Client: The target is a PaaI family thioesterase from Bacteroidales: MEEKEHIHYDQFAKNSGIKLVEAKNGEAIAKMEIRNMHLNGLNLVHGGALFTLADFTLGAAVNSLGGAHVTMSASIHYVKSAKEGTLIGISKQVSAGRTIATYDVEIRLEATNDLIAIVRGNSFKKS

The starting nanobody, numbered sequentially along its chain, is: QVQLQESGGGLVQPGGSLRLSCAASGSISRIFIMGWYRQVPGKERELVATINGSIAYNFADSARGRFTISRGNAKNTVYLQMNNLKPEDTAVYYCWSLDRYDPGATTWGQGTQVTVSS

Here is the predicted structure of the unmutated complex.
């Protein structure tokens, strides 16, 4: 199985409604339509849902380079709340070494391009 | 600063083609991603396509298979080739870019009108 195909078996992302737009050459874009299941008690997108989209996008990006990678660490900064529409996760490779890669992921609303969250994460190559 | 200038819009018959161009100037080395939005009358803007280096991303399902984003030989120009145009593609098309280092530094072009009608 190709490493990028591991993303298609991510049941947590699938059940969250995350769809890969494209992953190639160490970069990726994914999207997630906001549904009631994503909302917290204030009817805003749950921070965990935002993180899930970001982590999926980071994984898709790094795994497009080959090998099997896991997120070793990540931090998320929530910039603006969202409640409806489609979110997009856009990867930005900061560095990619043999074992460790560092990525930023920007989470934005598709329609407005509003920045909703920024994630910086590190991945570890398992194999 | 980055400035974006669109061109190539106009009136076309259904089934026709147009090629939109977006030329970037200024601090172009800072450009992370460029792309195209459109706003159909009475609807929210939608992301049509983006390009990062040579990697193209297609977002608009209604345009799938008909629109192609590409980068010119010069790194500062992006094209949207629109084929088999339909009346529902009538919109203002905006070039757009993100900054590599400052996520708050988003740039929008002025927009170019595409009208598809008989």
């Amino acid at each position: 199985m190709e490493e990028k195909e591991h993303i298609h078996y991510d049941q947590f992302a699938k059940n969250s409604g995350i769809k890969l737009v494209e992953a190639k050459n160490g970069e990726a874009i994914a999207k997630m339509e906001i549904r009631n299941m994503h909302l917290n008690g204030l009817n805003l997108v749950h921070g965990g849902a935002l993180f899930t989209l970001a982590d999926f996008t980071l994984g898709a990006a790094v795994n497009s380079l080959g090998g099997a990678h896991v997120t070793m660490s990540a931090s998320i900064h929530y910039v603006k709340s969202a409640k409806e529409g489609t979110l997009i996760g856009i990867s930005k490779q900061v560095s990619a070494g043999r074992t460790i890669a560092t990525y930023d992921v920007e989470i934005r609303l598709e329609a407005t391009n509003d920045l909703i969250a920024i994630v910086r994460g590190n991945s570890f190559k398992k194999s | 600063q980055v400035q974006l200038q669109e061109s190539g819009g106009g009136l076309v018959q259904p089934g026709g083609s147009l090629r939109l161009s977006c030329a970037a100037s200024g601090s172009i080395s800072r450009i992370f991603i460029m792309g195209w939005y459109r706003q159909v009358p009475g609807k929210e803007r939608e992301l049509v396509a983006t390009i990062n280096g040579s990697i193209a991303y297609n977002f608009a399902d209604s345009a799938r298979g008909r629109f192609t984003i590409s980068r010119g030989n010069a790194k500062n120009t992006v094209y949207l080739q629109m084929n088999n145009l339909k009346p529902e593609d009538t919109a203002v098309y905006y070039c757009w870019s993100l900054d590599r280092y400052d996520p708050g530094a988003t740039t929008w072009g002025q927009g170019t009108q595409v009208t598809v009608s008989s």

Consultant: Every structure and outcome here is a computed prediction, not a measurement.

Client: In the binder's CDR3, L98 packs on target R108, R100 makes a backbone hydrogen bond to target K92, and Y101 has no steady contact. Would L98->P + R100->A + Y101->T be a stronger or weaker candidate?

Consultant: Much weaker, the prediction suggests, with no reliable pose. Proline restricts the backbone and may distort the loop, though any of the substitutions could be responsible. The starting design remains the parent.

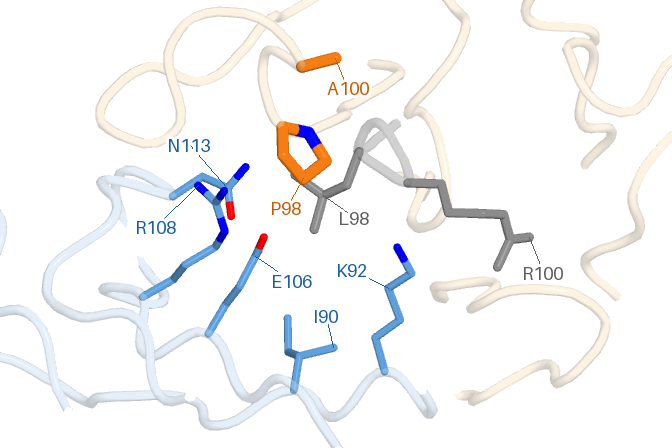
L98->P and R100->A near target K92 and R108, with old side chains gray, new ones orange and target residues blue. Dashes in these pictures mark polar contacts in a single prediction; the text goes by what most predictions agree on, which may be fewer bonds.

Client: Binder F32, in CDR1, rests on target I90 and K92. If I introduce F32->Y + R100->N + Y101->F, does binding go down?

Consultant: Yes, it is predicted to drop sharply. No dependable pose emerges, so there are no contacts to explain why.

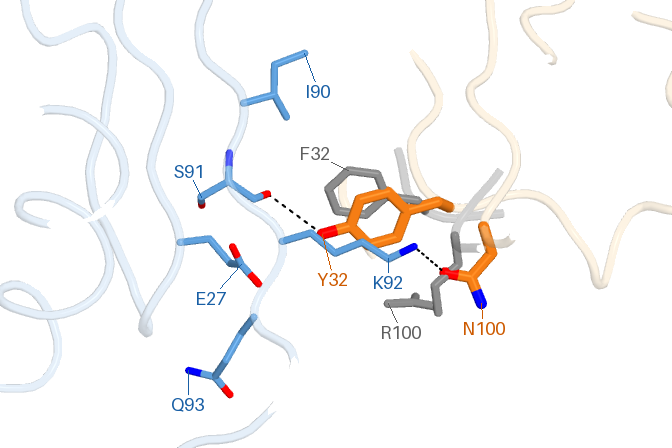
F32->Y and R100->N near target I90, K92 and Q93.

Client: Binder I33 grazes target I90, and binder T106 grazes target R108 and N113. Binder P103 packs on target L115 and I118, with a backbone hydrogen bond to R108. How does I33->M + P103->V + T106->H affect the favourability of binding?

Consultant: Computed favourability falls steeply, and the binder's placement becomes uncertain. Losing proline may loosen CDR3, but its effect isn't isolated.

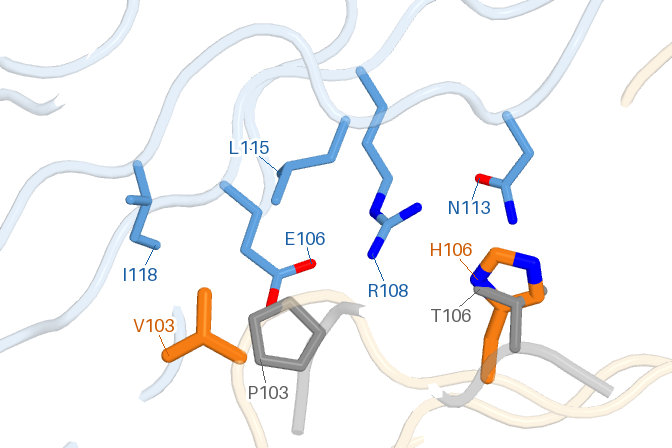
P103->V and T106->H near target R108, N113, L115 and I118.

Client: Binder G104, in CDR3, has no lasting contact. Is G104->Y a stronger or weaker candidate?

Consultant: Weaker, as modelled, so the parent stays. The tyrosine packs on target V79 and L115, and binder D99 gains a backbone hydrogen bond to target K92. Those gains don't explain the loss; perhaps the loop pays for giving up glycine's flexibility.

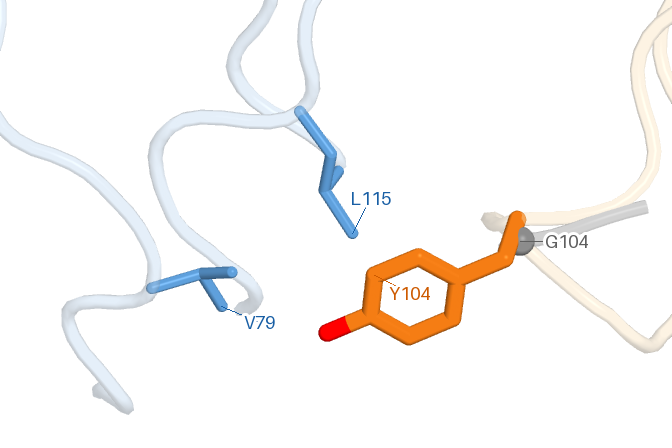
G104->Y beside target V79 and L115.

Client: Binder N52, in CDR2, brushes target E27. With I33->V + N52->S + L98->Y, which also alters the contacts with target I90 and R108, does binding go down?

Consultant: Yes, predicted binding drops heavily, with no credible pose. Two light contacts get shorter side chains while a packed one gets a bulkier ring, and their effects can't be separated.

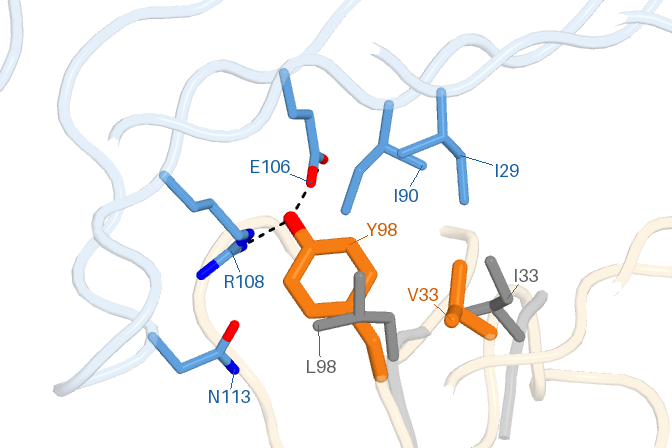
L98->Y and I33->V near target I90 and R108.

Client: Binder F59, in CDR2, lies against target V21 and I29. What does F59->M + Y101->Q + P103->T do to favourability?

Consultant: It goes far down in the prediction, leaving the pose unresolved. Replacing a flat ring and a rigid proline may weaken two hydrophobic contacts at once.

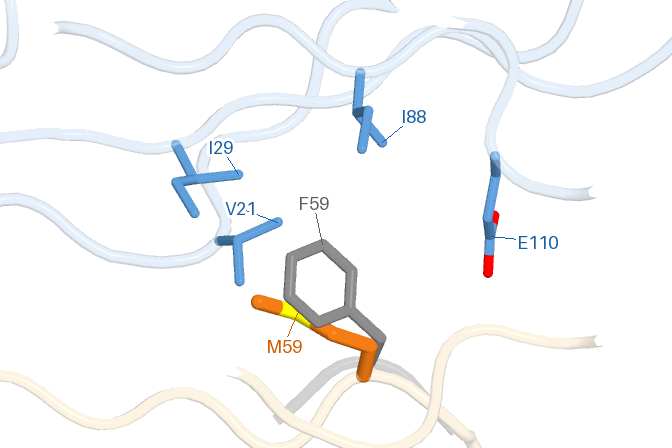
F59->M near target V21 and I29, with the variant overlaid on the parent's pose.

Client: Binder N58 only skims target V21. Would N58->S be stronger or weaker?

Consultant: Far weaker, by prediction, and without a trustworthy pose. So faint a contact doesn't explain that; the position may matter for the shape of CDR2.

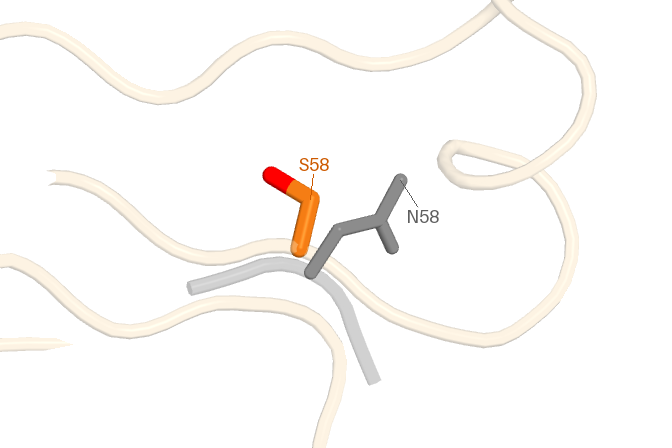
N58->S overlaid on the parent's pose, with no target residue close enough to draw.

Client: If I introduce F59->W + T106->Q, changing the ring on target V21 and I29 and the light touch on target R108 and N113, does binding go down?

Consultant: Yes, a large drop is expected, and the binder finds no convincing position. Tryptophan may be too bulky here, though glutamine could share the blame.

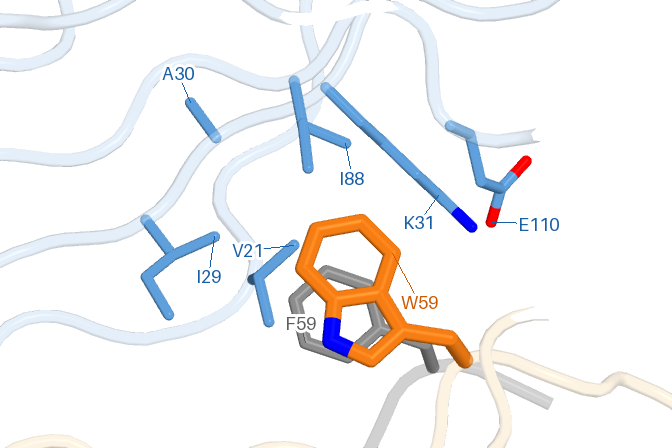
F59->W near target V21, I29 and I88.

Client: Back to binder I33, at the edge of target I90, and binder R100, backbone-bonded to target K92. How does I33->L + R100->W affect favourability?

Consultant: Predicted favourability goes up, and this becomes the parent. Binder L33 now packs on target I90, while binder W100 keeps the backbone bond and also lies against target K92. Binder Y37 picks up target A111. Leucine's shape may reach further, and tryptophan can cover the lysine's carbon chain without arginine's like charge. Either substitution could carry the gain.

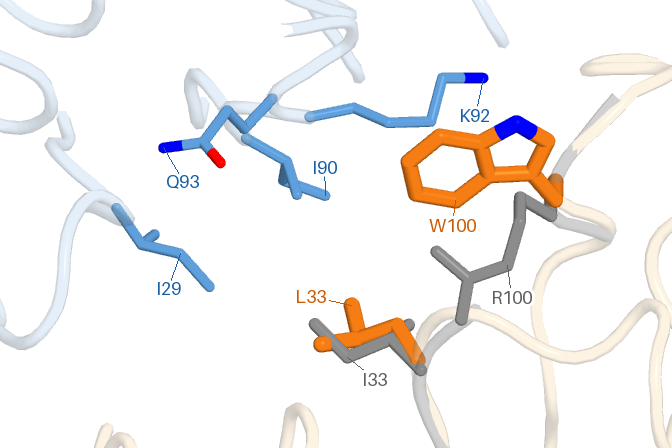
R100->W and I33->L beside target I90, K92 and Q93.

Client: Binder F32 sits on target I90 and K92, binder I55 on target K24 and E27, and binder Y57 on target V21, E22, A28 and I29. Is F32->R + I55->N + Y57->M stronger or weaker?

Consultant: Much weaker, the prediction indicates, with no settled pose. Plausibly, too much hydrophobic packing goes at once, and arginine brings a positive charge beside target K92.

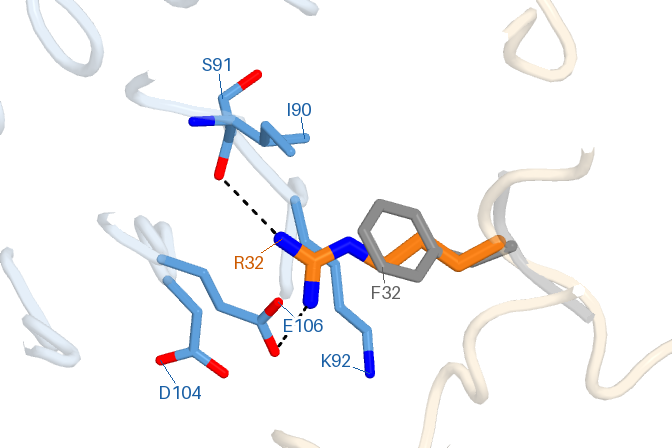
F32->R near target I90, K92 and E106.

Client: Binder N52 and N58 still only graze target E27 and V21 respectively, and binder G104 has no steady partner. With N52->H + N58->G + G104->Y, does binding go down?

Consultant: No, it is predicted to go up, giving a new parent with a shifted pose. Binder H52 packs on target E27, I29 and I90 and hydrogen-bonds to the backbone of S91. Binder Y104 meets target L115, and binder G58 just brushes target E110. Binder I55 and Y57 gain packing, while Y37 loses target E110 and A111.

Since G104->Y alone fared worse, the gain probably comes from the CDR2 substitutions or the combination. Histidine offers both a ring for packing and a polar nitrogen, which suits this mixed surface.

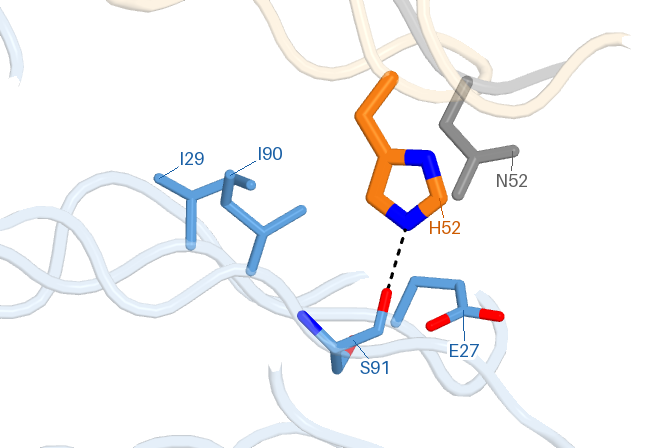
N52->H beside target E27, I29, I90 and S91.

Client: In CDR2, binder A56 hardly touches target V21, and binder Y57 now covers target I29, I88 and I90. What happens to favourability with A56->L + Y57->L?

Consultant: It goes down as modelled, so neither is kept. Binder L57 reaches the same isoleucines, but L56 finds no steady partner. Binder L47 gains target A111 and T112, whereas binder L33 loses target I90 and binder H52 loses target E27 and I29. The cost may lie in those disturbed neighbours.

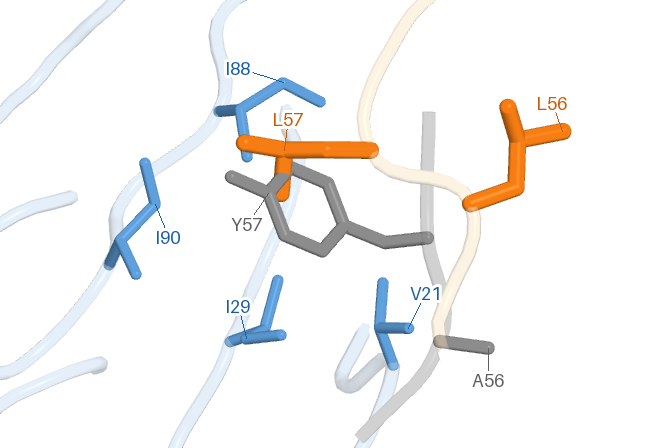
Y57->L and A56->L near target V21, I29, I88 and I90.

Client: Binder W96, at the base of CDR3, packs on target N113. Would W96->F be stronger or weaker?

Consultant: Stronger, according to the prediction, and it becomes the parent. The phenylalanine barely reaches target N113, but binder Y37 now packs there and regains its hydrogen bond to the backbone of target E110, which binder L47 also contacts. Binder F32 and H52 lose target I90, and binder Y57 loses target I29. The smaller ring probably lets the framework settle against the target's loop.

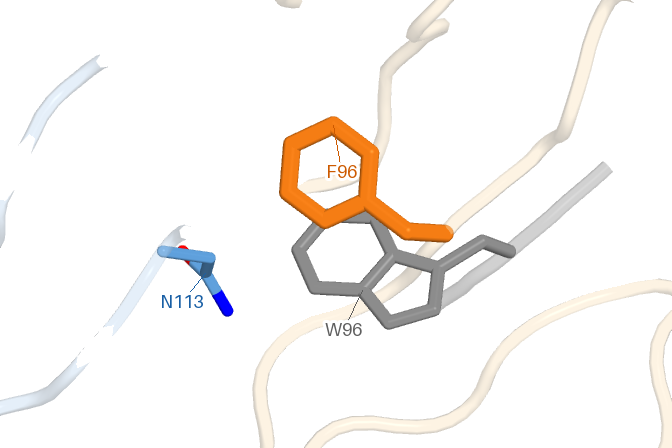
W96->F beside target N113.

Client: Binder P103 still holds target R108, L115 and I118, and binder Y104 lies on target V79 and L115. If I introduce P103->V + Y104->I, does binding go down?

Consultant: Yes, computed binding drops, and the parent stands. Valine keeps proline's contacts and adds target E106, but isoleucine makes no steady contact. Lost tyrosine packing is a likely cost, though a looser loop could contribute.

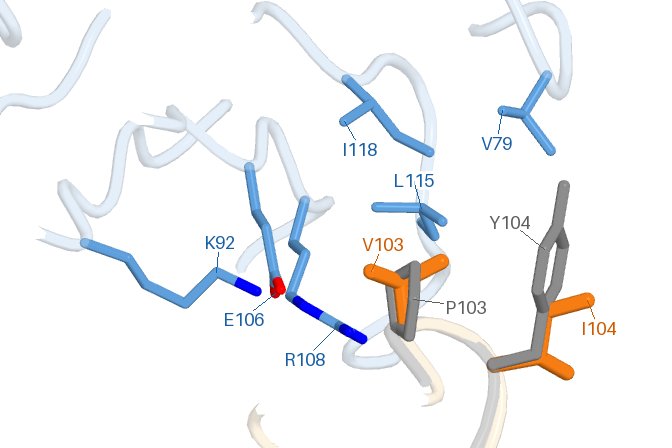
P103->V and Y104->I near target V79, R108, L115 and I118.

Client: Binder F32 now packs on target K92 and E106. How does F32->V affect favourability?

Consultant: It is predicted to fall a long way. Valine keeps target K92 but not E106. Binder I55 and Y57 gain packing, but binder S54 loses its hydrogen bond to target N25 and binder F59 leaves target I88. Valine seems too short to span both long, charged side chains.

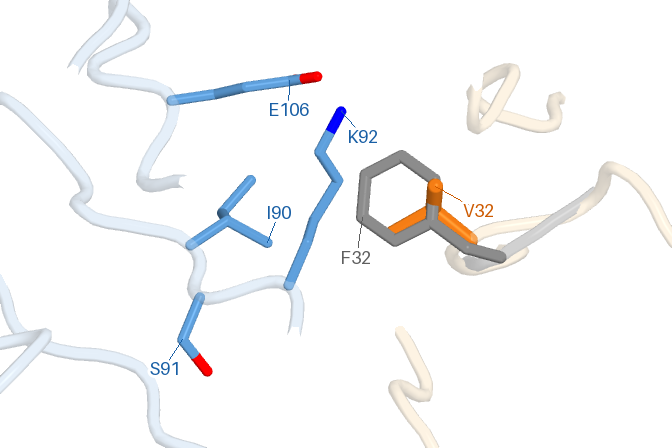
F32->V near target I90, K92 and E106.

Client: Binder D99, in CDR3, lightly touches target K92 and E106. Is D99->Y stronger or weaker?

Consultant: Far weaker, as computed. The pose shifts, and tyrosine only skims target R108. Binder F32 trades target K92 for I90 and, despite some new CDR2 packing, binder Y37 loses target E110 and N113. Aspartate may support the loop's shape or complement the nearby lysine's charge.

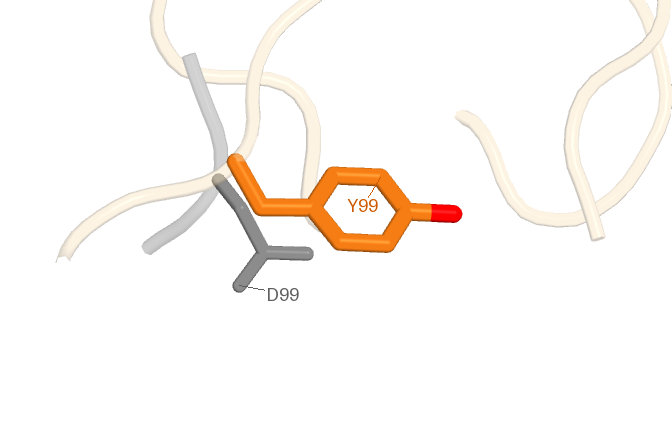
D99->Y, with no target residue near enough to draw.

Client: Binder H52 contacts target E27, I29 and the S91 backbone, and binder I55 packs on target E22, E27, A28 and I29. With H52->T + I55->W + P103->V, also replacing the proline on target R108, L115 and I118, does binding go down?

Consultant: Yes, the predicted drop is large, and the pose moves. Threonine only grazes target I29 and I90, tryptophan lies on target V21, I29 and I88, and valine keeps just L115. The hydrogen bonds to target S91, R108 and E110 vanish, though binder Y37 finds the backbone of target T112. Hydrophobic bulk apparently doesn't make up for those anchors.

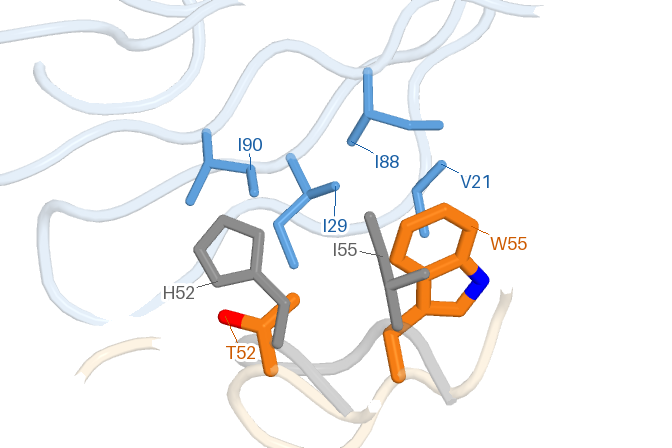
I55->W and H52->T near target V21, I29, I88 and I90, with the parent overlaid on the new pose.

Client: Binder F59 now rests on target I88. What does F59->Y do to favourability?

Consultant: It goes down in the prediction. Tyrosine has no steady contact, and binder Y57 loses target V21. Binder F32 and H52 regain target I90, and binder S54 moves its hydrogen bond from target N25 to K24. The added hydroxyl probably fits this hydrophobic patch poorly.

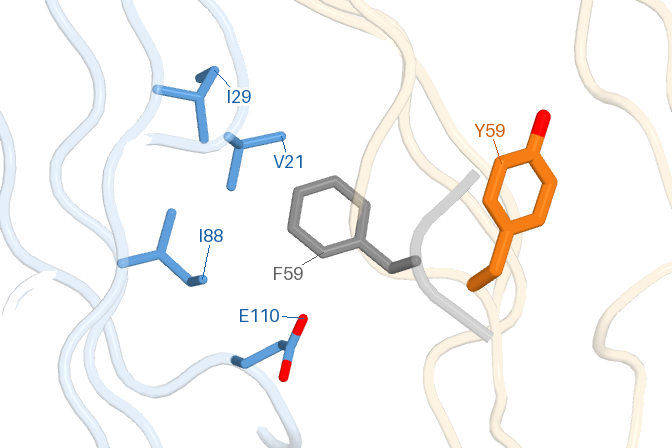
F59->Y near target V21, I29 and I88.

Client: Which design is best overall?

Consultant: The one carrying I33->L + N52->H + N58->G + W96->F + R100->W + G104->Y, predicted to bind far better than the start, with a confidently modelled interface: QVQLQESGGGLVQPGGSLRLSCAASGSISRIFLMGWYRQVPGKERELVATIHGSIAYGFADSARGRFTISRGNAKNTVYLQMNNLKPEDTAVYYCFSLDWYDPYATTWGQGTQVTVSS

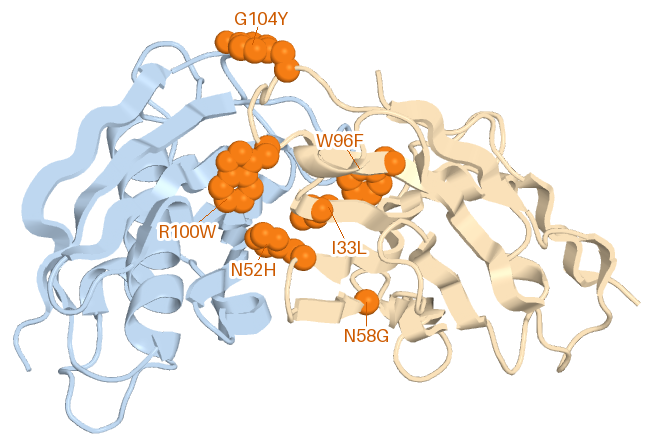
The final complex, with the target pale blue, the binder pale orange and side chains that differ from the start as orange spheres.

Client: What does this target want from a binder?

Consultant: The predictions favor hydrophobic cover for the target's strand residues V21, I29, I88 and I90, supplied by binder L33, I55, Y57 and F59. Binder H52 adds a ring that also hydrogen-bonds to the target backbone at S91. Aromatic rings at binder 32 and 100 suit target K92, while binder P103 and Y104 cover the patch around target L115 and anchor to R108 through a backbone bond. Phenylalanine is preferred to tryptophan at binder 96, apparently letting framework Y37 reach target E110 and N113.

They disfavor valine at binder 32, tyrosine at 59 or 99, and serine at 58. Every design replacing binder L98, Y101 or P103 also fares worse, though always alongside other substitutions. Extra contacts alone don't ensure a better prediction: tyrosine at binder 104 loses by itself and appears in an improved design only together with H52 and G58.